# Shaping a minibinder for KapB

The target is KapB, a sporulation phosphorelay system protein from Brevibacillus choshinensis. Its site spans strands and neighbouring loops, mixing hydrophobic patches with histidines and charged side chains.

Target sequence: MWNPGDIVRVTQKTGEYITEVLENHDTKLLVKVLAVTKFPTQGDLHTSFEVDVPLFHQRPALSFQEKFMTFSNSATRYNGTIPDYKESVRVAMEREMEKMRKMSHWAQRCLVELEALHKEAFTNTK

Starting binder, 88 residues: QTYPESELYTEEEEDIKSDLKDLIYYLIRNSSGELREILEKTYEKLKQSVLPKELKKTAKKLYELVKDNPKLKKGWKYYEKRFKKVFQ

In silico complex, binder last:
Amino acid sequence: MWNPGDIVRVTQKTGEYITEVLENHDTKLLVKVLAVTKFPTQGDLHTSFEVDVPLFHQRPALSFQEKFMTFSNSATRYNGTIPDYKESVRVAMEREMEKMRKMSHWAQRCLVELEALHKEAFTNTK
Amino acid sequence: QTYPESELYTEEEEDIKSDLKDLIYYLIRNSSGELREILEKTYEKLKQSVLPKELKKTAKKLYELVKDNPKLKKGWKYYEKRFKKVFQ
């Protein structure tokens, strides 16, 4: 299906990239990175939501022209203009930062409500 | 095709490559001087690798580089179980 030179959008771990197909191996594709569309998740990927882990990884995006194997059935054709790599990283990173800020704020709002419920239920205020 | 499919990473091996990259990047950030330069070169070489033999070679090299440094060995121990597949 895919030919060398085709431009495809694929995921690698938690990041998403615009890539060029280098080799088609039927079920797998060898690709190289052209741009970043989703910046990879930080921290440990083997334990969800754990902050107290031995290694809370700082993880850069895949580099320009970095090669990796991906599965042919997860690739989708990309028909747009290929963004400048460095600019694509900045945009993806800023988007991920905003997502993290929103999640942090949401968690704090939830904690406030839980503390109030706990106080009402389990302190002698009656 | 430049590479026979049987010589390229499986899905599990690509996951292990990703773990090795995470570890090397951590080690780079926690080292300096000649050790940091060696780790940076190792990291750059691994980025372009698609062959399983390079994963085993890299994991062995990392162990040898960190085994006598308690601070850095701590990072290795976190991944040790996952890397046993590479050493076996």

All structures and binding verdicts here are predictions from modelled interfaces, not measurements. Each trial makes one or more swaps in the incumbent, the best binder so far, and swaps carry forward only if they improve on it.

## 1. What comes of glutamate 11 to tryptophan, glutamate 14 to methionine, lysine 21 to tyrosine and tyrosine 79 to leucine?

Prediction: Binding is less likely, by the model. Trp11 leaves target Phe71, Met14 only grazes the surface, and Leu79 loses target Leu55 and His57. Tyr21 reaches target Leu62 but trades a salt bridge to target Glu66 for a hydrogen bond. No single swap can be blamed.

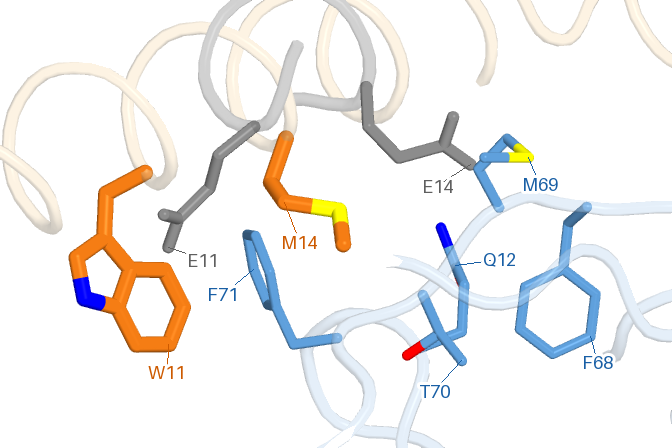
Glutamate 14 to methionine and glutamate 11 to tryptophan near target Met69 and Phe71, with old side chains gray, new ones orange and the target blue. The close-ups each come from a single predicted structure, whose polar contacts are dashed; the text counts only contacts that most of the models share.

## 2. What does lysine 17 to arginine do?

Prediction: The model finds this design less likely to bind. Arg17 keeps the hydrogen bond to target Lys67's backbone and adds a salt bridge with target Glu66, so the contacts leave the decline unexplained.

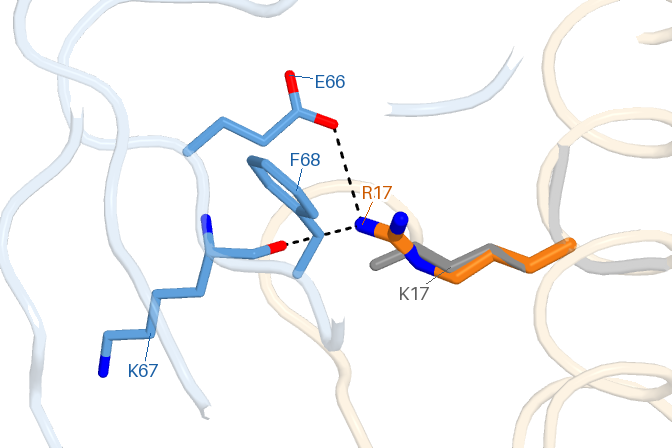
Lysine 17 to arginine beside target Glu66 and Lys67.

## 3. How does glutamine 48 to lysine fare?

Prediction: Modelled binding becomes less likely. Gln48 brushes target Gln65, Glu66 and Lys67, whereas Lys48 finds no lasting partner, and binder Lys17 loses its hydrogen bond. Positive charge near target Lys67 may be unwelcome.

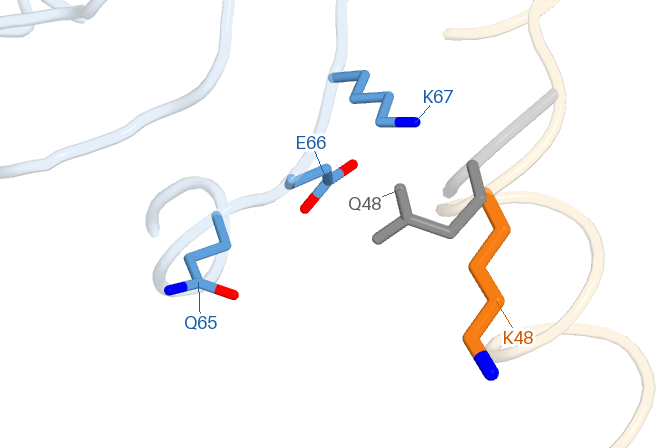
Glutamine 48 to lysine near target Gln65, Glu66 and Lys67.

## 4. What about glutamate 5 to phenylalanine?

Prediction: The variant is less likely to bind, by the model. Phe5 still rests against target His25 but loses target Lys28. Removing a negative charge near target Asp26 is apparently not enough to help.

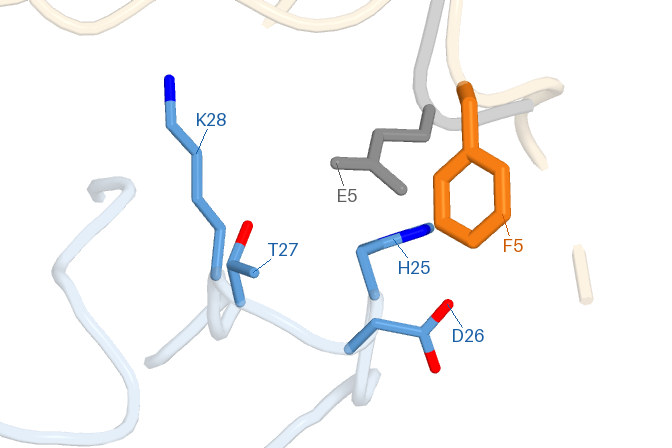
Glutamate 5 to phenylalanine near target His25, Asp26 and Lys28.

## 5. What follows tyrosine 3 to asparagine, glutamate 11 to aspartate, tyrosine 26 to phenylalanine and arginine 29 to serine?

Prediction: Binding is far less likely in the model. Asn3 loses backbone hydrogen bonds to target Glu23 and His25 and packing against target Leu30, while Ser29 releases target Gln58. Phe26 keeps target Leu55, and Asp11 gains a salt bridge to target Lys28. Binder Thr2 and Tyr9 also lose backbone bonds, suggesting a loosened N-terminal loop.

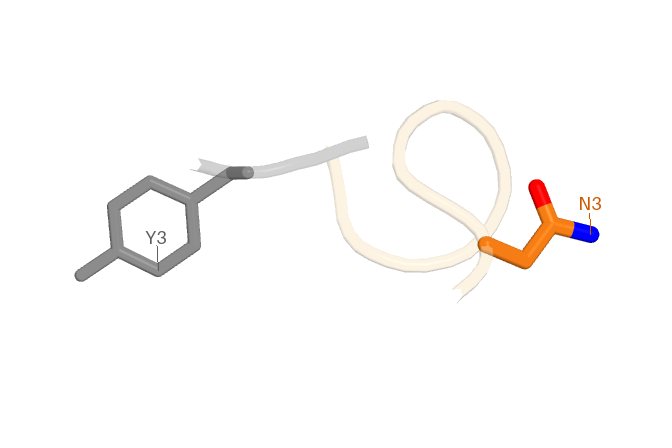
Tyrosine 3 to asparagine, with the old binder overlaid on the new pose and no target residue close enough to draw.

## 6. What comes of leucine 8 to methionine, glutamate 14 to methionine, serine 18 to alanine and tyrosine 25 to histidine?

Prediction: The model rates binding less likely. Met8, Ala18 and His25 on the binder keep their partners, while Met14 shifts from target Phe68 toward Thr70 and Phe71. Other contacts come and go, leaving no clear cause.

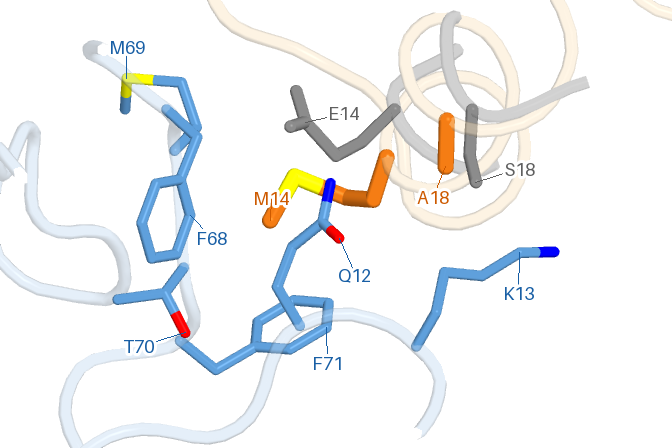
Glutamate 14 to methionine and serine 18 to alanine near target Lys13, Phe68 and Met69.

## 7. What does leucine 8 to valine do?

Prediction: This binder is less likely to bind, by the model. Leu8 spans target His25 and Met69, but the shorter valine reaches only Met69. Binder Tyr3 and Glu5 lose packing too, so leucine's reach may help seat the loop.

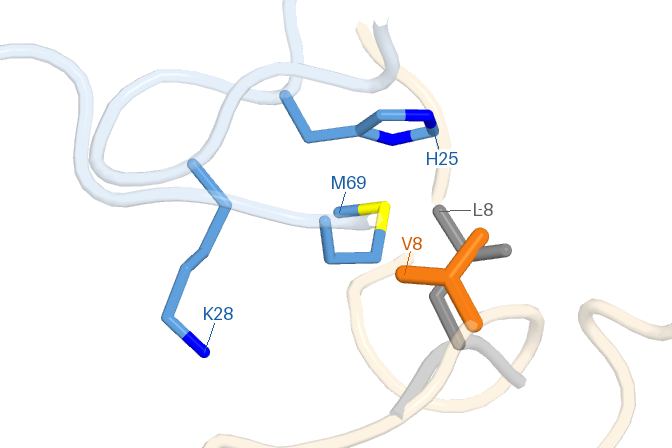
Leucine 8 to valine near target His25 and Met69.

## 8. How does aspartate 22 to asparagine fare?

Prediction: By the model, binding is less likely. Asn22 stays against target His57 but loses the backbone hydrogen bond there and the salt bridge to target Arg59. With size nearly unchanged, the missing charge is the probable cause.

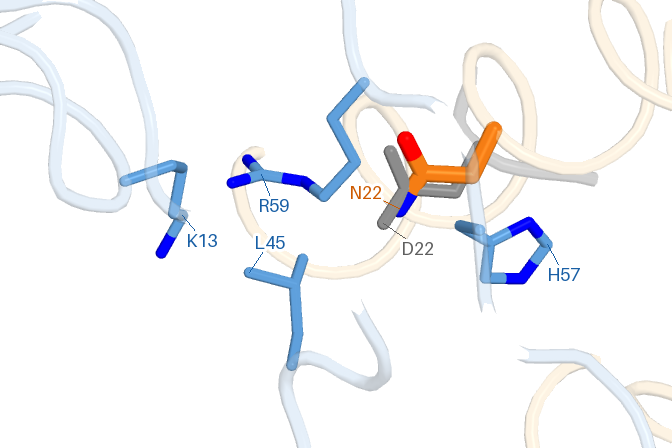
Aspartate 22 to asparagine beside target His57 and Arg59.

## 9. What follows glutamate 5 to alanine, tyrosine 9 to leucine, glutamate 11 to lysine and alanine 59 to isoleucine?

Prediction: The design is more likely to bind, by the model, and becomes the incumbent. Ala5 keeps target His25 while removing a like charge near target Asp26. Leu9 gives up target Met69 but retains its backbone bond to target Lys28. Lys11 still lies on target Phe71, and Ile59 makes no lasting target contact. Binder Lys47 and Val50 newly engage target Lys67. Reduced repulsion may contribute, but the credit belongs to the set.

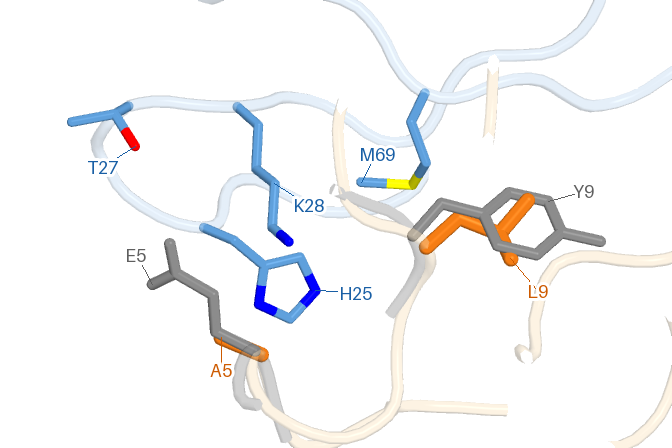
Glutamate 5 to alanine and tyrosine 9 to leucine near target His25, Lys28 and Met69.

## 10. What about lysine 74 to arginine?

Prediction: Modelled binding is about as likely as before, so the incumbent stays. Lys74 only skims target Pro54, and Arg74 has no lasting contact, as suits a peripheral position.

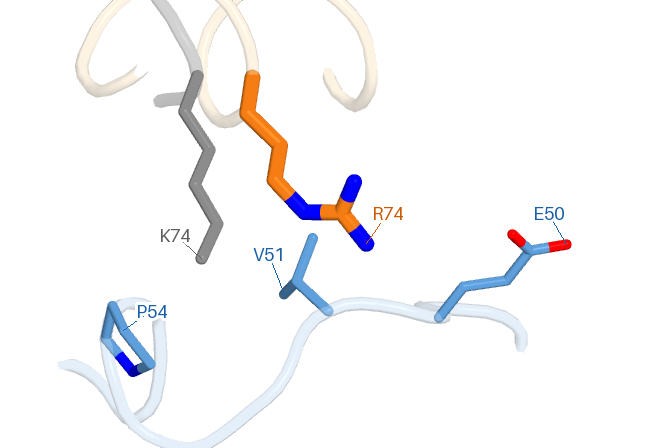
Lysine 74 to arginine near target Pro54.

## 11. What does glutamine 1 to methionine do?

Prediction: The modelled chance of binding is essentially unchanged. Met1 drops a faint contact with target Glu23. Binder Tyr3 loses contacts while binder Asp19 gains a salt bridge to target Lys13, and such shifts may cancel.

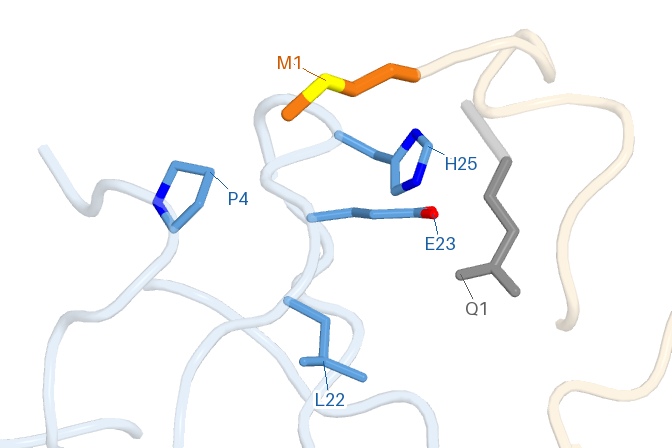
Glutamine 1 to methionine near target Glu23 and His25, with the old binder overlaid on the new pose.

## 12. What comes of leucine 9 to glutamate, glutamate 14 to glutamine, aspartate 19 to serine and tyrosine 43 to aspartate?

Prediction: The model makes binding far less likely. Glu9 loses the backbone bond to target Lys28, Ser19 the hydrogen bond to target His46, and Asp43 a light touch on target Pro60. These scattered losses seem to outweigh Gln14's new bond to target Met69's backbone.

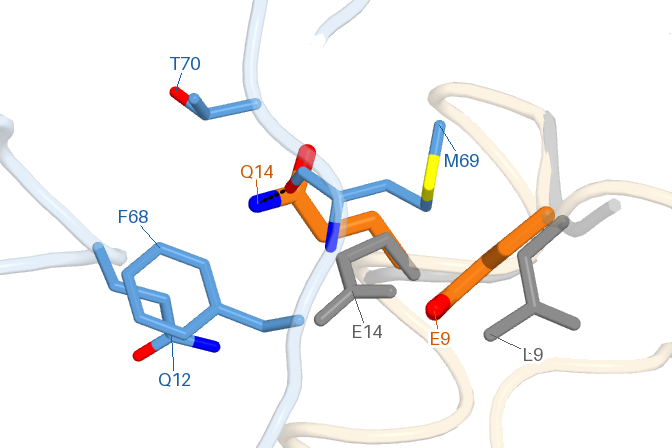
Glutamate 14 to glutamine and leucine 9 to glutamate near target Phe68 and Met69.

## 13. What follows alanine 5 to leucine, aspartate 15 to asparagine, aspartate 22 to glutamine and glutamine 48 to methionine?

Prediction: This combination is far less likely to bind, by the model. Neutralizing the aspartates removes salt bridges to target Lys13 and Arg59, though Gln22 bonds to target Gln58's backbone. Leu5 moves from target His25 to Lys28, Met48 stays marginal, and binder Tyr3 loses its hold. The lost charge echoes trial 8 but is not isolated here.

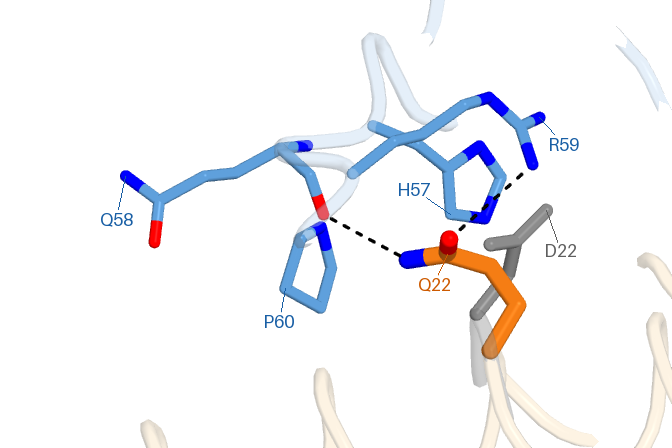
Aspartate 22 to glutamine beside target His57, Gln58 and Arg59.

## 14. How does leucine 23 to lysine fare?

Prediction: Binding becomes far less likely in the model. Leu23 only brushes target Leu55 and His57, while Lys23 presses against that leucine. Charge in hydrophobic surroundings may be costly, and distant backbone bonds to target Lys28 and Lys67 also disappear.

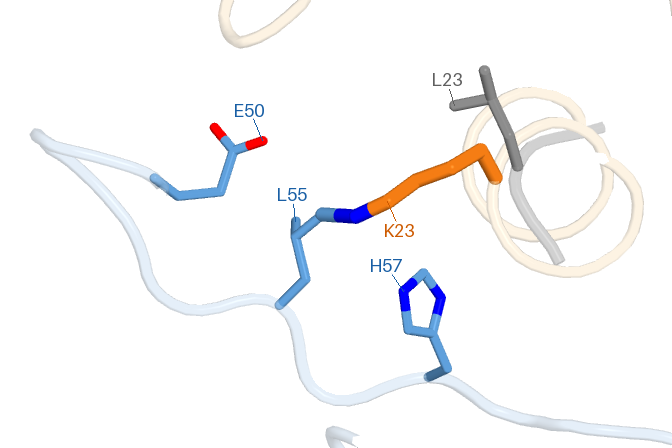
Leucine 23 to lysine near target Leu55 and His57.

## 15. What about lysine 11 to glutamate?

Prediction: The model finds binding about equally likely, and Lys11 stays. Either side chain lies against target Phe71, probably through its methylene groups. This reversal suggests that the other swaps account for trial 9's gain.

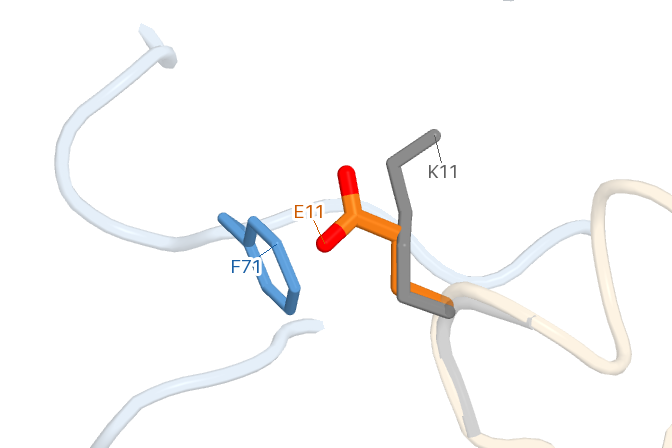
Lysine 11 to glutamate beside target Phe71.

## 16. What does proline 4 to lysine do?

Prediction: Binding is more likely, by the model, making this the incumbent. Both residues merely graze target His25. However, binder Gln1 now settles against target Glu23 and His25, and binder Thr2 adds a hydrogen bond to Glu23, although Tyr3 loses its bond to His25. Removing proline's rigid ring may let the loop fit better.

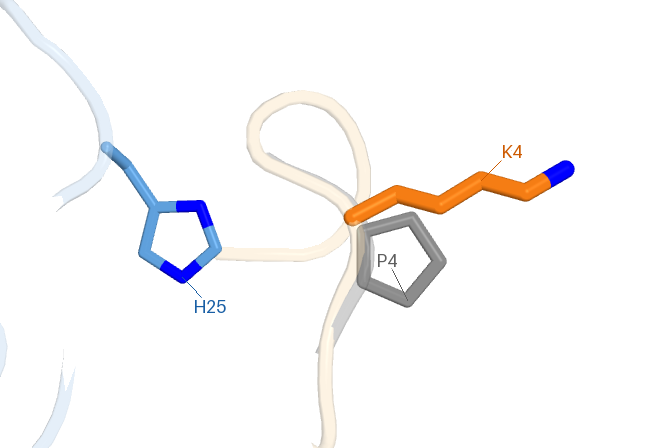
Proline 4 to lysine near target His25.

## 17. What comes of tyrosine 3 to phenylalanine, lysine 4 to leucine, leucine 23 to alanine and arginine 82 to glutamate?

Prediction: By the model, this design is far less likely to bind. Phe3 loses target Glu23 and Leu30, Glu82 leaves target His46, and Leu4 and Ala23 shed faint contacts. Binder Gln1 and Thr2 also lose contacts, again suggesting a loosened loop without singling out a swap.

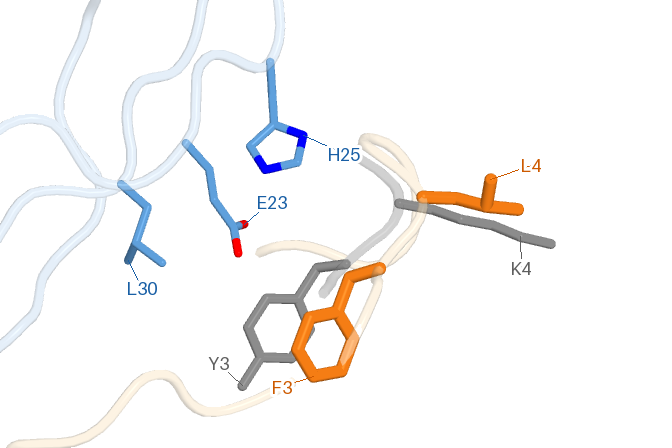
Tyrosine 3 to phenylalanine and lysine 4 to leucine near target Glu23, His25 and Leu30.

## 18. How does lysine 11 to arginine fare?

Prediction: Modelled binding is neither more nor less likely, so lysine remains. Arg11 rests on target Phe71 just as lysine and glutamate do, suggesting that charge matters little here.

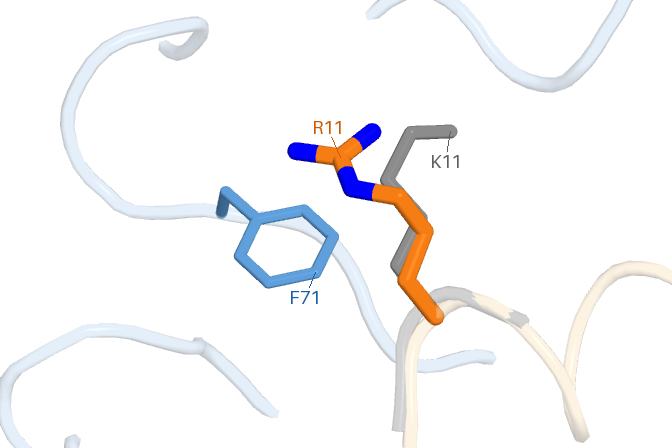
Lysine 11 to arginine beside target Phe71.

## 19. What about tyrosine 79 to tryptophan?

Prediction: The swap leaves binding less likely, by the model. Tyr79 contacts target Leu55 and hydrogen-bonds to target His57. Trp79 touches target His46 and His57 but loses Leu55 and that bond. Its larger ring may also displace binder Arg82 from His46.

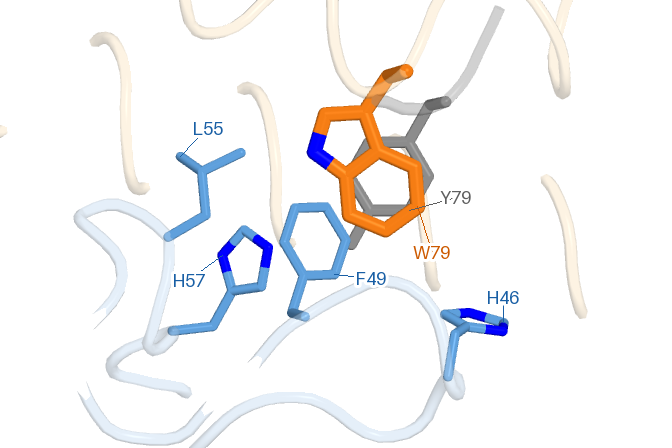
Tyrosine 79 to tryptophan near target His46, Leu55 and His57.

## What KapB wants from a binder

The best design comes from trial 16, carrying proline 4 to lysine, glutamate 5 to alanine, tyrosine 9 to leucine, glutamate 11 to lysine and alanine 59 to isoleucine. By the model, it is far more likely to bind than the start, and its interface is confidently predicted.

Final sequence: QTYKASELLTKEEEDIKSDLKDLIYYLIRNSSGELREILEKTYEKLKQSVLPKELKKTIKKLYELVKDNPKLKKGWKYYEKRFKKVFQ

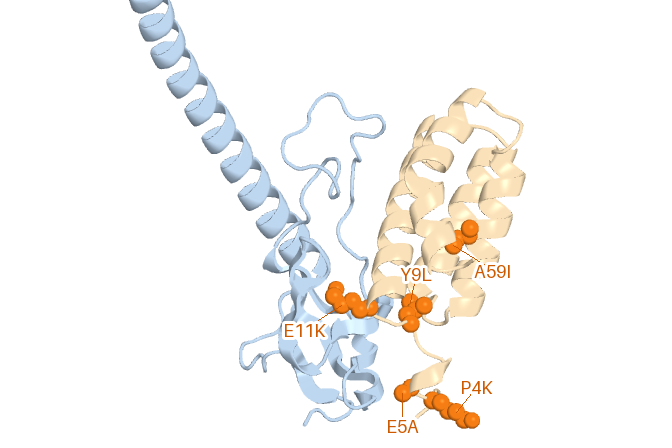
The final complex, with KapB pale blue, the binder pale orange and side chains that differ from the start as orange spheres.

The predictions favor an N-terminal loop held by backbone hydrogen bonds to target Glu23 and Lys28. On the binder, that goes with aromatic Tyr3, lysine over proline at position 4, the reach of Leu8 and possibly a small, neutral residue at position 5.

Along the helices, they favor acidic Asp22 facing target Arg59, hydrophobic Leu23 near target Leu55, and Tyr79 both packing against and bonding to target His57. Binder Asp15, Asp19 and Lys21 pair with target Lys13, His46 and Glu66 respectively, though none is tested alone. Binder position 11 accepts long side chains of either charge.

In the binder, the predictions argue against neutralizing Asp22, shortening Leu8, enlarging Tyr79, or placing phenylalanine at position 5, arginine at 17, lysine at 48 or, above all, lysine at 23.